Engineer: The target is a secreted protein from Xanthomonas, possibly a single domain of it. Its site is mostly helical, with a few loop residues, and the binder is a 92-residue minibinder.

Target: MNIGNQITARTVTVTSGDTGRAHSKVSVELSARPDPRWQSCFHFVVQGRDGFYMEGRPIFDQSNFEAVVPAGQVDAFRHELPEVLALTNTLARAQAIKDADRR

Starting binder: SNISPNETEEEREMRKELHKIVIEGLQGLHRMYARYVAILRAGGKVPGSGMSAEEYEREMAEILVQIDYYKKNEFTIDELLDLLPILMPLMA

Predicted starting complex, target first:
């Protein structure tokens, strides 16, 4: 069992919105391409994190995801991201173990 | 709950993190229902739901009881994982 594979953030890039917009686009380069189970776990973990907010669902493409974040919440997003990813990794690993045991 | 006395450090860490995820998930569901109540009391609609504001408020009260219960007890990894599908109906 390979329990050492953990997805982390390699690069976080913030692009300011247009003049008069209150949101920023945040692009996150992940250390590996997340599979559908990991993405579902990410959505679940995010719903539980009061300090980690995105407008709508992030868009996943290859090893990256892109989110729309209120400009005033970008710092909290960057601060919370490592723990959000760590919890997601744990949840995905635990579910994979349970699914293998139910075969 | 039957926490194994032979639990490894890795199993204990996973169990503690899953426990946190469950509690936070219940808190997130509570916040979501609070938003639905606000929408309904303002005269709006929650897409795909026939529940009234009062029904959501009753569910919110139940969620608070569950949060307290989970905070005061310990659970096995299996018990925690069995709860997640109940908390994830909106993650489809």
């Amino acid at each position: 069992m390979n329990i050492g594979n953990q997805i982390t953030a390699r690069t976080v890039t913030v692009t300011s919105g247009d003049t008069g917009r209150a949101h920023s686009k945040v692009s996150v380069e992940l250390s590996a391409r997340p599979d559908p189970r990991w993405q579902s776990c990410f959505h679940f973990v995010v719903q539980g994190r009061d300090g980690f907010y995105m407008e709508g669902r992030p868009i996943f493409d290859q090893s990256n995801f892109e989110a729309v974040v209120p400009a005033g919440q970008v710092d909290a997003f960057r601060h919370e991201l490592p723990e959000v990813l760590a919890l997601t990794n744990t949840l995905a690993r635990a579910q994979a173990i349970k699914d293998a045991d139910r075969r | 709950s039957n926490i194994s006395p032979n639990e490894t450090e890795e199993e204990r860490e996973m169990r503690k993190e899953l426990h946190k995820i469950v509690i936070e998930g219940l808190q997130g569901l509570h916040r979501m229902y609070a938003r639905y109540v606000a929408i309904l009391r303002a005269g709006g609609k929650v897409p795909g739901s026939g529940m009234s504001a009062e029904e959501y408020e009753r569910e919110m009260a139940e969620i608070l009881v569950q949060i307290d219960y989970y905070k005061k007890n310990e659970f096995t990894i299996d018990e925690l994982l069995d709860l997640l599908p109940i908390l994830m109906p909106l993650m489809a």

Analyst: All structures and binding outcomes here are predictions, with no measured affinities behind them. The binder meets the site with helices 1 and 3. Each mutant is compared with its parent, the best design so far.

Engineer: What does L18N/E24Y do? In helix 1, Leu18 rests on target Leu91 and Ala94, and Glu24 forms a salt bridge with target Arg49.

Analyst: The calculation strongly disfavors it. Asn18 only grazes the target, and Tyr24 finds no stable partner. Losing hydrophobic packing and a charge pair together probably explains this.

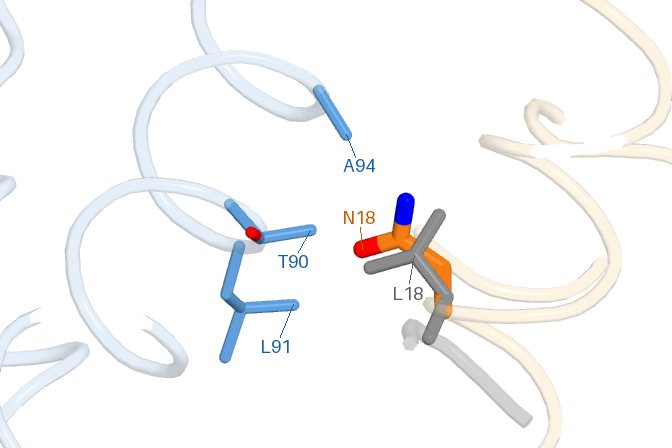
L18N beside target Thr90, Leu91 and Ala94, with the old side chain gray, the new one orange and target residues blue. The close-ups each come from a single predicted structure, whose polar contacts are dashed; the text goes by what most predictions agree on, which may be fewer bonds.

Engineer: And L18K/K20T/R31I? Besides that leucine, it replaces Lys20, paired with target Glu83, and Arg31, which pairs with target Asp50 and hydrogen-bonds to the backbone of target Gln47 and Gly48.

Analyst: It is predicted to impair binding severely, and no reliable pose emerges. Likely causes are a charge facing a nonpolar patch and the lost polar links.

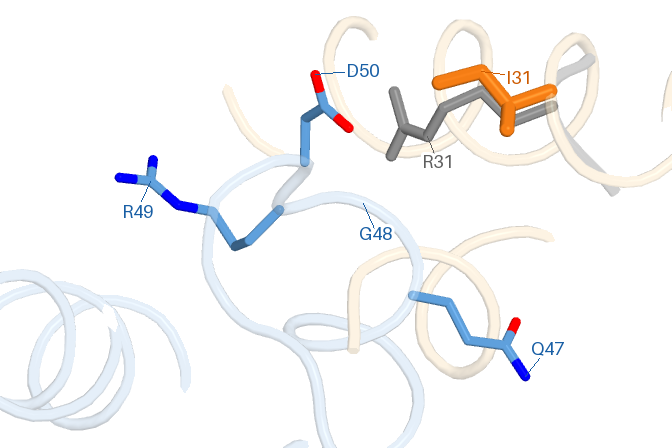
R31I, overlaid on the parent's pose, near target Gln47, Gly48 and Asp50.

Engineer: What about E17D/L83V? Glu17 hydrogen-bonds to target Thr90, while Leu83 in helix 3 has no lasting target contact.

Analyst: This mutant is favored by the calculation and becomes the parent. Asp17 keeps the bond and also touches target Leu87, while binder Met14 reaches target Thr90. The shorter acid may fit more snugly.

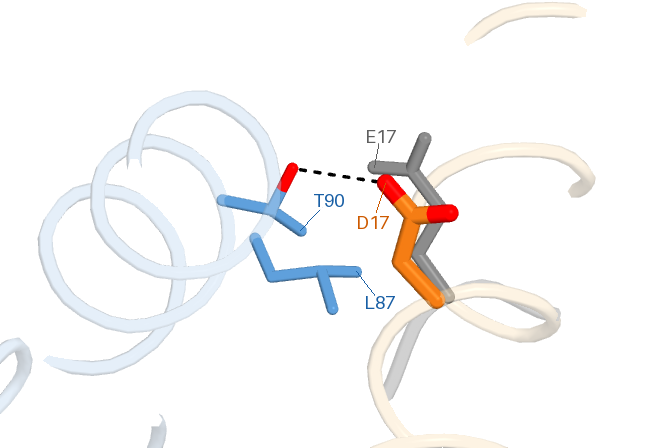
E17D beside target Leu87 and Thr90.

Engineer: L18M/R31H/L84I changes Leu18 and Arg31, plus Leu84, which lies against target Phe44. How does it fare?

Analyst: Predicted binding is essentially unchanged, so the parent stays. Met18 meets target Thr90 and Leu91, Ile84 meets target Phe44 and Leu91, and His31 disengages. Hydrophobic packing may offset the arginine's loss.

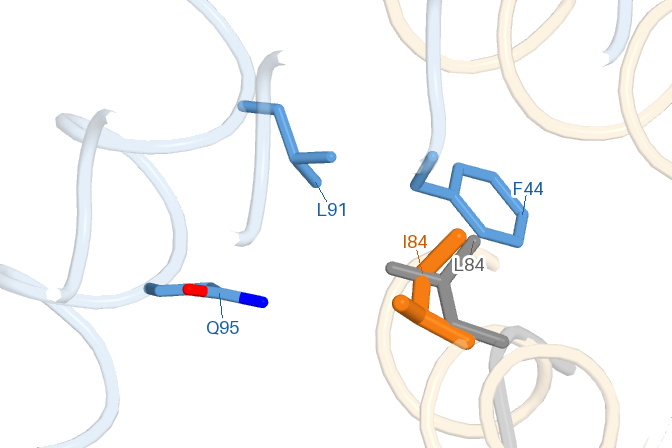
L84I beside target Phe44, Leu91 and Gln95.

Engineer: And D17F/E24S/R31Q/L81E? It alters three polar contacts on helix 1, along with Leu81, which leans on target Ala94 and Lys98.

Analyst: It is heavily disfavored by the calculation, with no dependable placement. Removing two salt bridges and charging a nonpolar contact could both contribute.

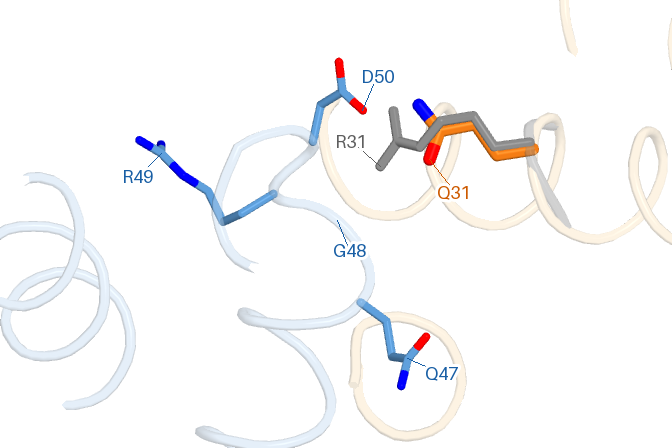
R31Q, overlaid on the parent's pose, near target Gln47, Gly48 and Asp50.

Engineer: How about M14E/D17Y/D78Y? Met14 covers target Thr90, Arg93 and Ala94, Asp17 bonds to that threonine, and Asp78 skims target Lys98.

Analyst: The prediction is impaired binding. Glu14 hardly engages, Tyr78 has no partner, and Tyr17 touches target Ala86, Leu87 and Thr90 without a hydrogen bond. The ring apparently cannot replace the lost packing and bond.

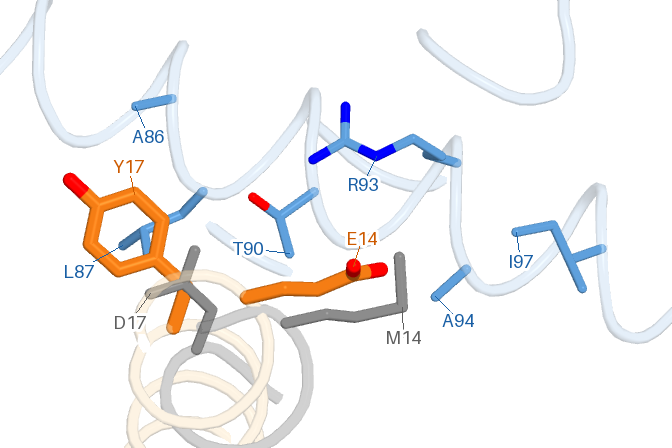
M14E/D17Y beside target Ala86, Leu87, Thr90 and Arg93.

Engineer: What of E24P/L84Q/A92R? Glu24 pairs with target Arg49, Leu84 contacts target Phe44, and terminal Ala92 brushes target Arg57.

Analyst: The calculation disfavors it sharply. Gln84 gains a hydrogen bond to target Gln95, but binder positions 20 and 24 lose their salt bridges. Proline may also distort helix 1.

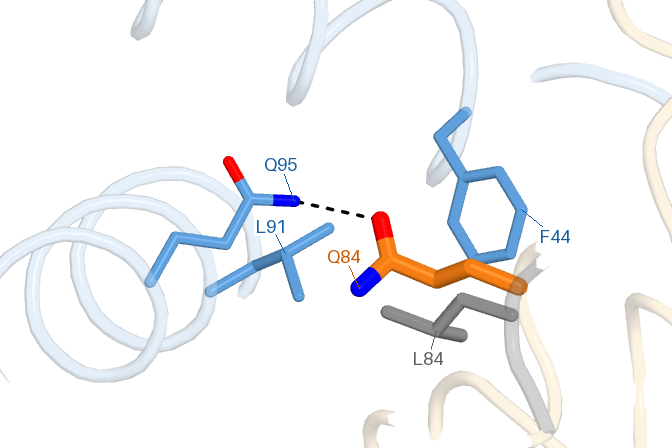
L84Q beside target Phe44, Leu91 and Gln95.

Engineer: And D17E/L90I? Asp17 contacts target Leu87 and Thr90, and Leu90 sits against target Gln47.

Analyst: It is predicted to impair binding. Both replacements keep those contacts, though binder Arg31 loses its bond to target Gln47. Local contacts offer little explanation.

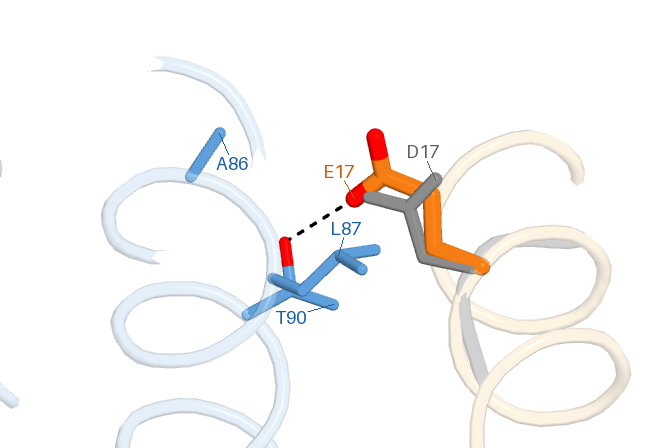
D17E beside target Ala86, Leu87 and Thr90.

Engineer: Consider E10D/D17G/I21F/L87F. Glu10 pairs with target Arg93, Asp17 bonds to target Thr90, Ile21 nestles among target Phe44, Leu87 and Leu91, and binder Leu87 touches that phenylalanine.

Analyst: Predicted binding is greatly impaired, and the pose is uncertain. Two new rings may crowd the hydrophobic patch, while glycine may loosen the helix.

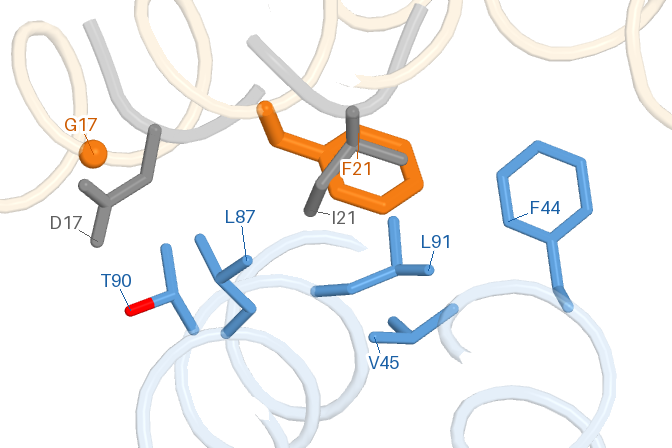
I21F/D17G with target Phe44, Leu87, Thr90 and Leu91.

Engineer: What happens with G25L/L90D? Gly25 lightly touches target Gly48, and Leu90 contacts target Gln47.

Analyst: The calculation finds little difference, so the parent remains. Leu25 reaches target Phe44 and Gln47, but Asp90 disengages, and binder Ile21 and Leu87 leave that phenylalanine. It looks like an even trade.

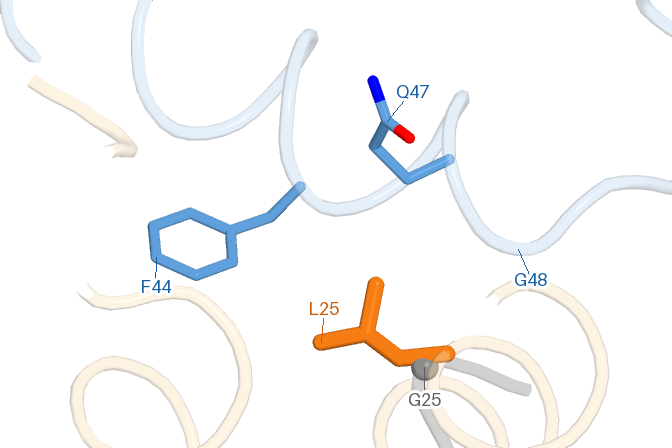
G25L beside target Phe44, Gln47 and Gly48.

Engineer: And M14L/K20Y/L90T? Met14 spans target Thr90, Arg93 and Ala94, Lys20 pairs with target Glu83, and Leu90 meets target Gln47.

Analyst: That mutant is disfavored by the calculation. Leu14 retains only target Ala94, Tyr20 trades the salt bridge for target Leu87, and Thr90 loses contact. Binder Asp17 also loses its hydrogen bond, suggesting a looser helix 1 fit.

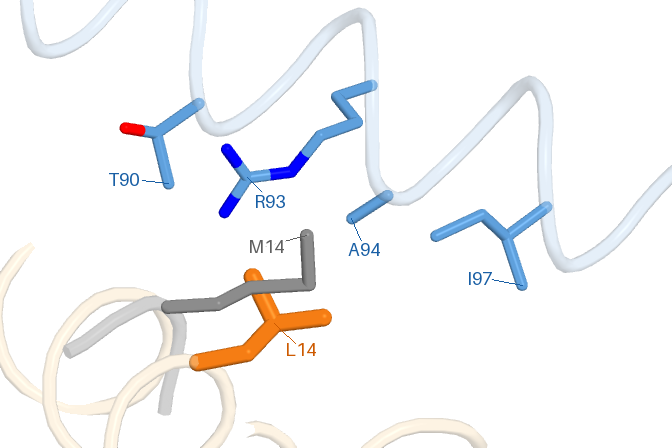
M14L beside target Thr90, Arg93 and Ala94.

Engineer: M14R/K20T/G28S changes the same methionine and lysine, plus Gly28, which grazes target Gln47 and Gly48. What follows?

Analyst: A large impairment of binding is predicted. Ser28 bonds to the backbone of target Gln47, but Arg14 sits near target Arg93, and Thr20 makes no salt bridge. Repulsion and lost contacts probably outweigh the gain.

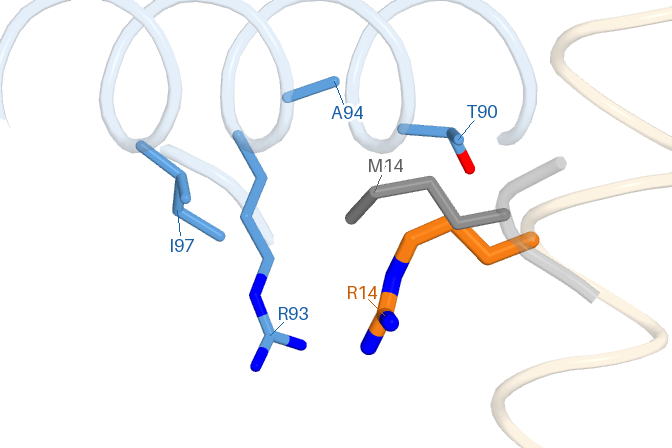
M14R beside target Thr90, Arg93 and Ala94.

Engineer: What about D17L/I21M/D78Q/D82W? Asp17 bonds to target Thr90, Ile21 occupies the hydrophobic patch, and Asp82 pairs with target Lys98, which Asp78 skims.

Analyst: It is strongly disfavored by the calculation, which settles on no convincing complex. Lost polar links and altered central packing are plausible causes, but cannot be separated.

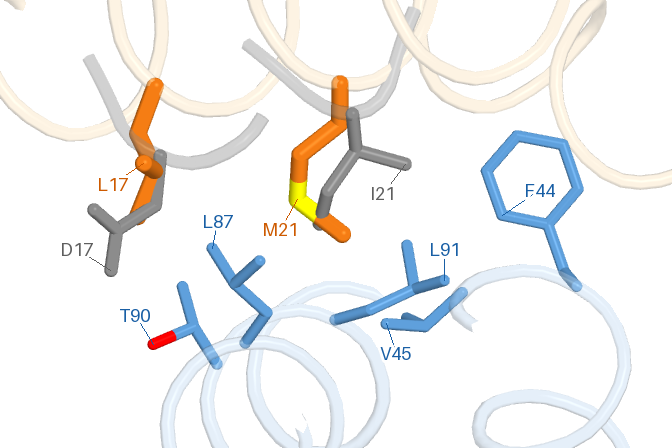
I21M/D17L with target Phe44, Leu87, Thr90 and Leu91.

Engineer: And L18Q/E24R/G28S/L90F? Leu18 contacts target Leu91, Glu24 pairs with target Arg49, and Gly28 and Leu90 lie by target Gln47.

Analyst: Binding is predicted to be far weaker, with no trustworthy pose. Arg24 probably repels target Arg49, and Gln18 puts a polar group against a nonpolar surface.

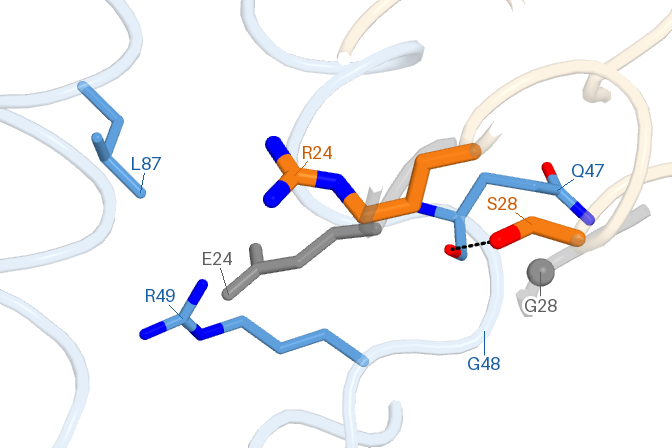
E24R/G28S with target Gln47, Gly48 and Arg49.

Engineer: How does D17N/R31L/D78M do? The old residues meet target Thr90, Asp50 and, faintly, Lys98, respectively.

Analyst: The calculation disfavors it. Asn17 keeps the hydrogen bond, but Leu31 and Met78 make no stable contact, and binder Met14, Leu18 and Leu81 each lose a partner. That wider loosening may matter, since an earlier mutant tolerates losing Arg31.

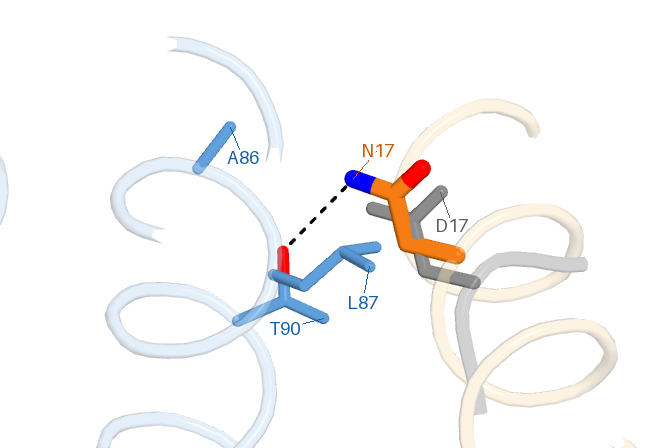
D17N beside target Ala86, Leu87 and Thr90.

Engineer: What of E24Y/A61P/P85A? Glu24 contacts target Gly48 and Arg49, while Ala61 in helix 2 and Pro85 in helix 3 have no lasting target contact.

Analyst: It is predicted to improve binding and becomes the parent. Tyr24 lies across target Gly48, Arg49 and Leu87, and binder Met88 gains target Leu91 and Gln95. Removing Pro85 may help helix 3 settle, though nothing isolates that. Tyrosine's tolerance here points toward L18N as the first mutant's problem.

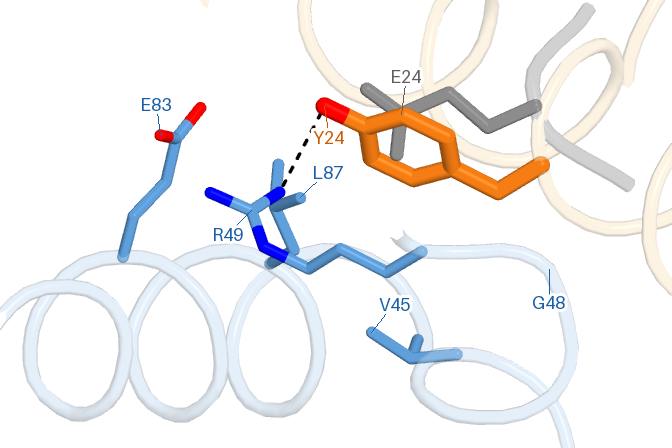
E24Y beside target Gly48, Arg49 and Leu87.

Engineer: And E13A/Y24E/E55D/K71Q? Tyr24 has the packing you describe, while Glu13, Glu55 and Lys71 lack stable target contacts.

Analyst: The calculation favors it, and it is carried forward. Glu24 restores the salt bridge to target Arg49, and binder Arg31 again rests on target Asp50. The other replacements stay out of contact but may act indirectly, so the bridge cannot take sole credit.

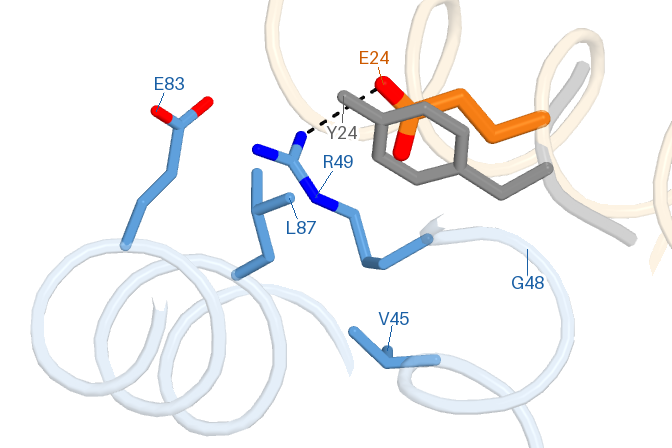
Y24E beside target Gly48, Arg49 and Leu87.

Engineer: Which design is best overall?

Analyst: That one, which carries E13A/E17D/E55D/A61P/K71Q/L83V/P85A. The calculation strongly favors it over the start, and its interface is confidently predicted.

Final binder: SNISPNETEEERAMRKDLHKIVIEGLQGLHRMYARYVAILRAGGKVPGSGMSAEDYEREMPEILVQIDYYQKNEFTIDELLDVLAILMPLMA

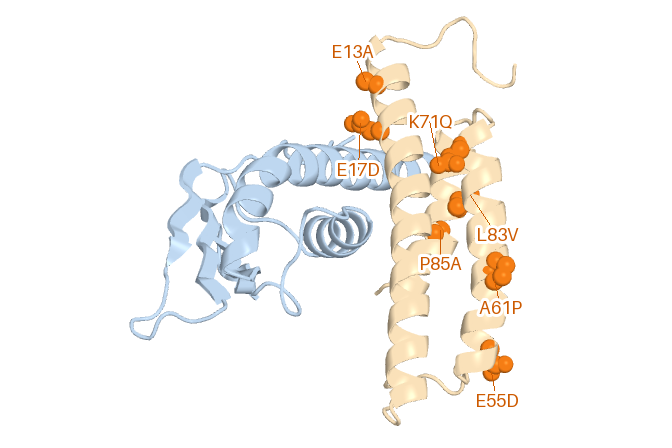
The final complex, with the target pale blue, the binder pale orange and side chains that differ from the start as orange spheres.

Engineer: So what does this target want from a binder?

Analyst: The predictions favor a hydrophobic center, with binder Leu18, Ile21, Leu84, Leu87, Met88 and Met91 covering the patch around target Phe44 and Leu91, and binder Met14 and Leu81 meeting target Ala94. Around it they favor a short acid at binder position 17 bonding to target Thr90, and binder Lys20, Glu24 and Asp82 pairing with target Glu83, Arg49 and Lys98, respectively. Binder Arg31 adds hydrogen bonds to the target backbone.

Met18, Ile84 and Tyr24 appear tolerable in the binder. The predictions argue against polar or charged residues at its positions 14 and 18, proline or arginine at 24, and extra rings crowding the center. Since every mutant combines mutations, these preferences remain inferences.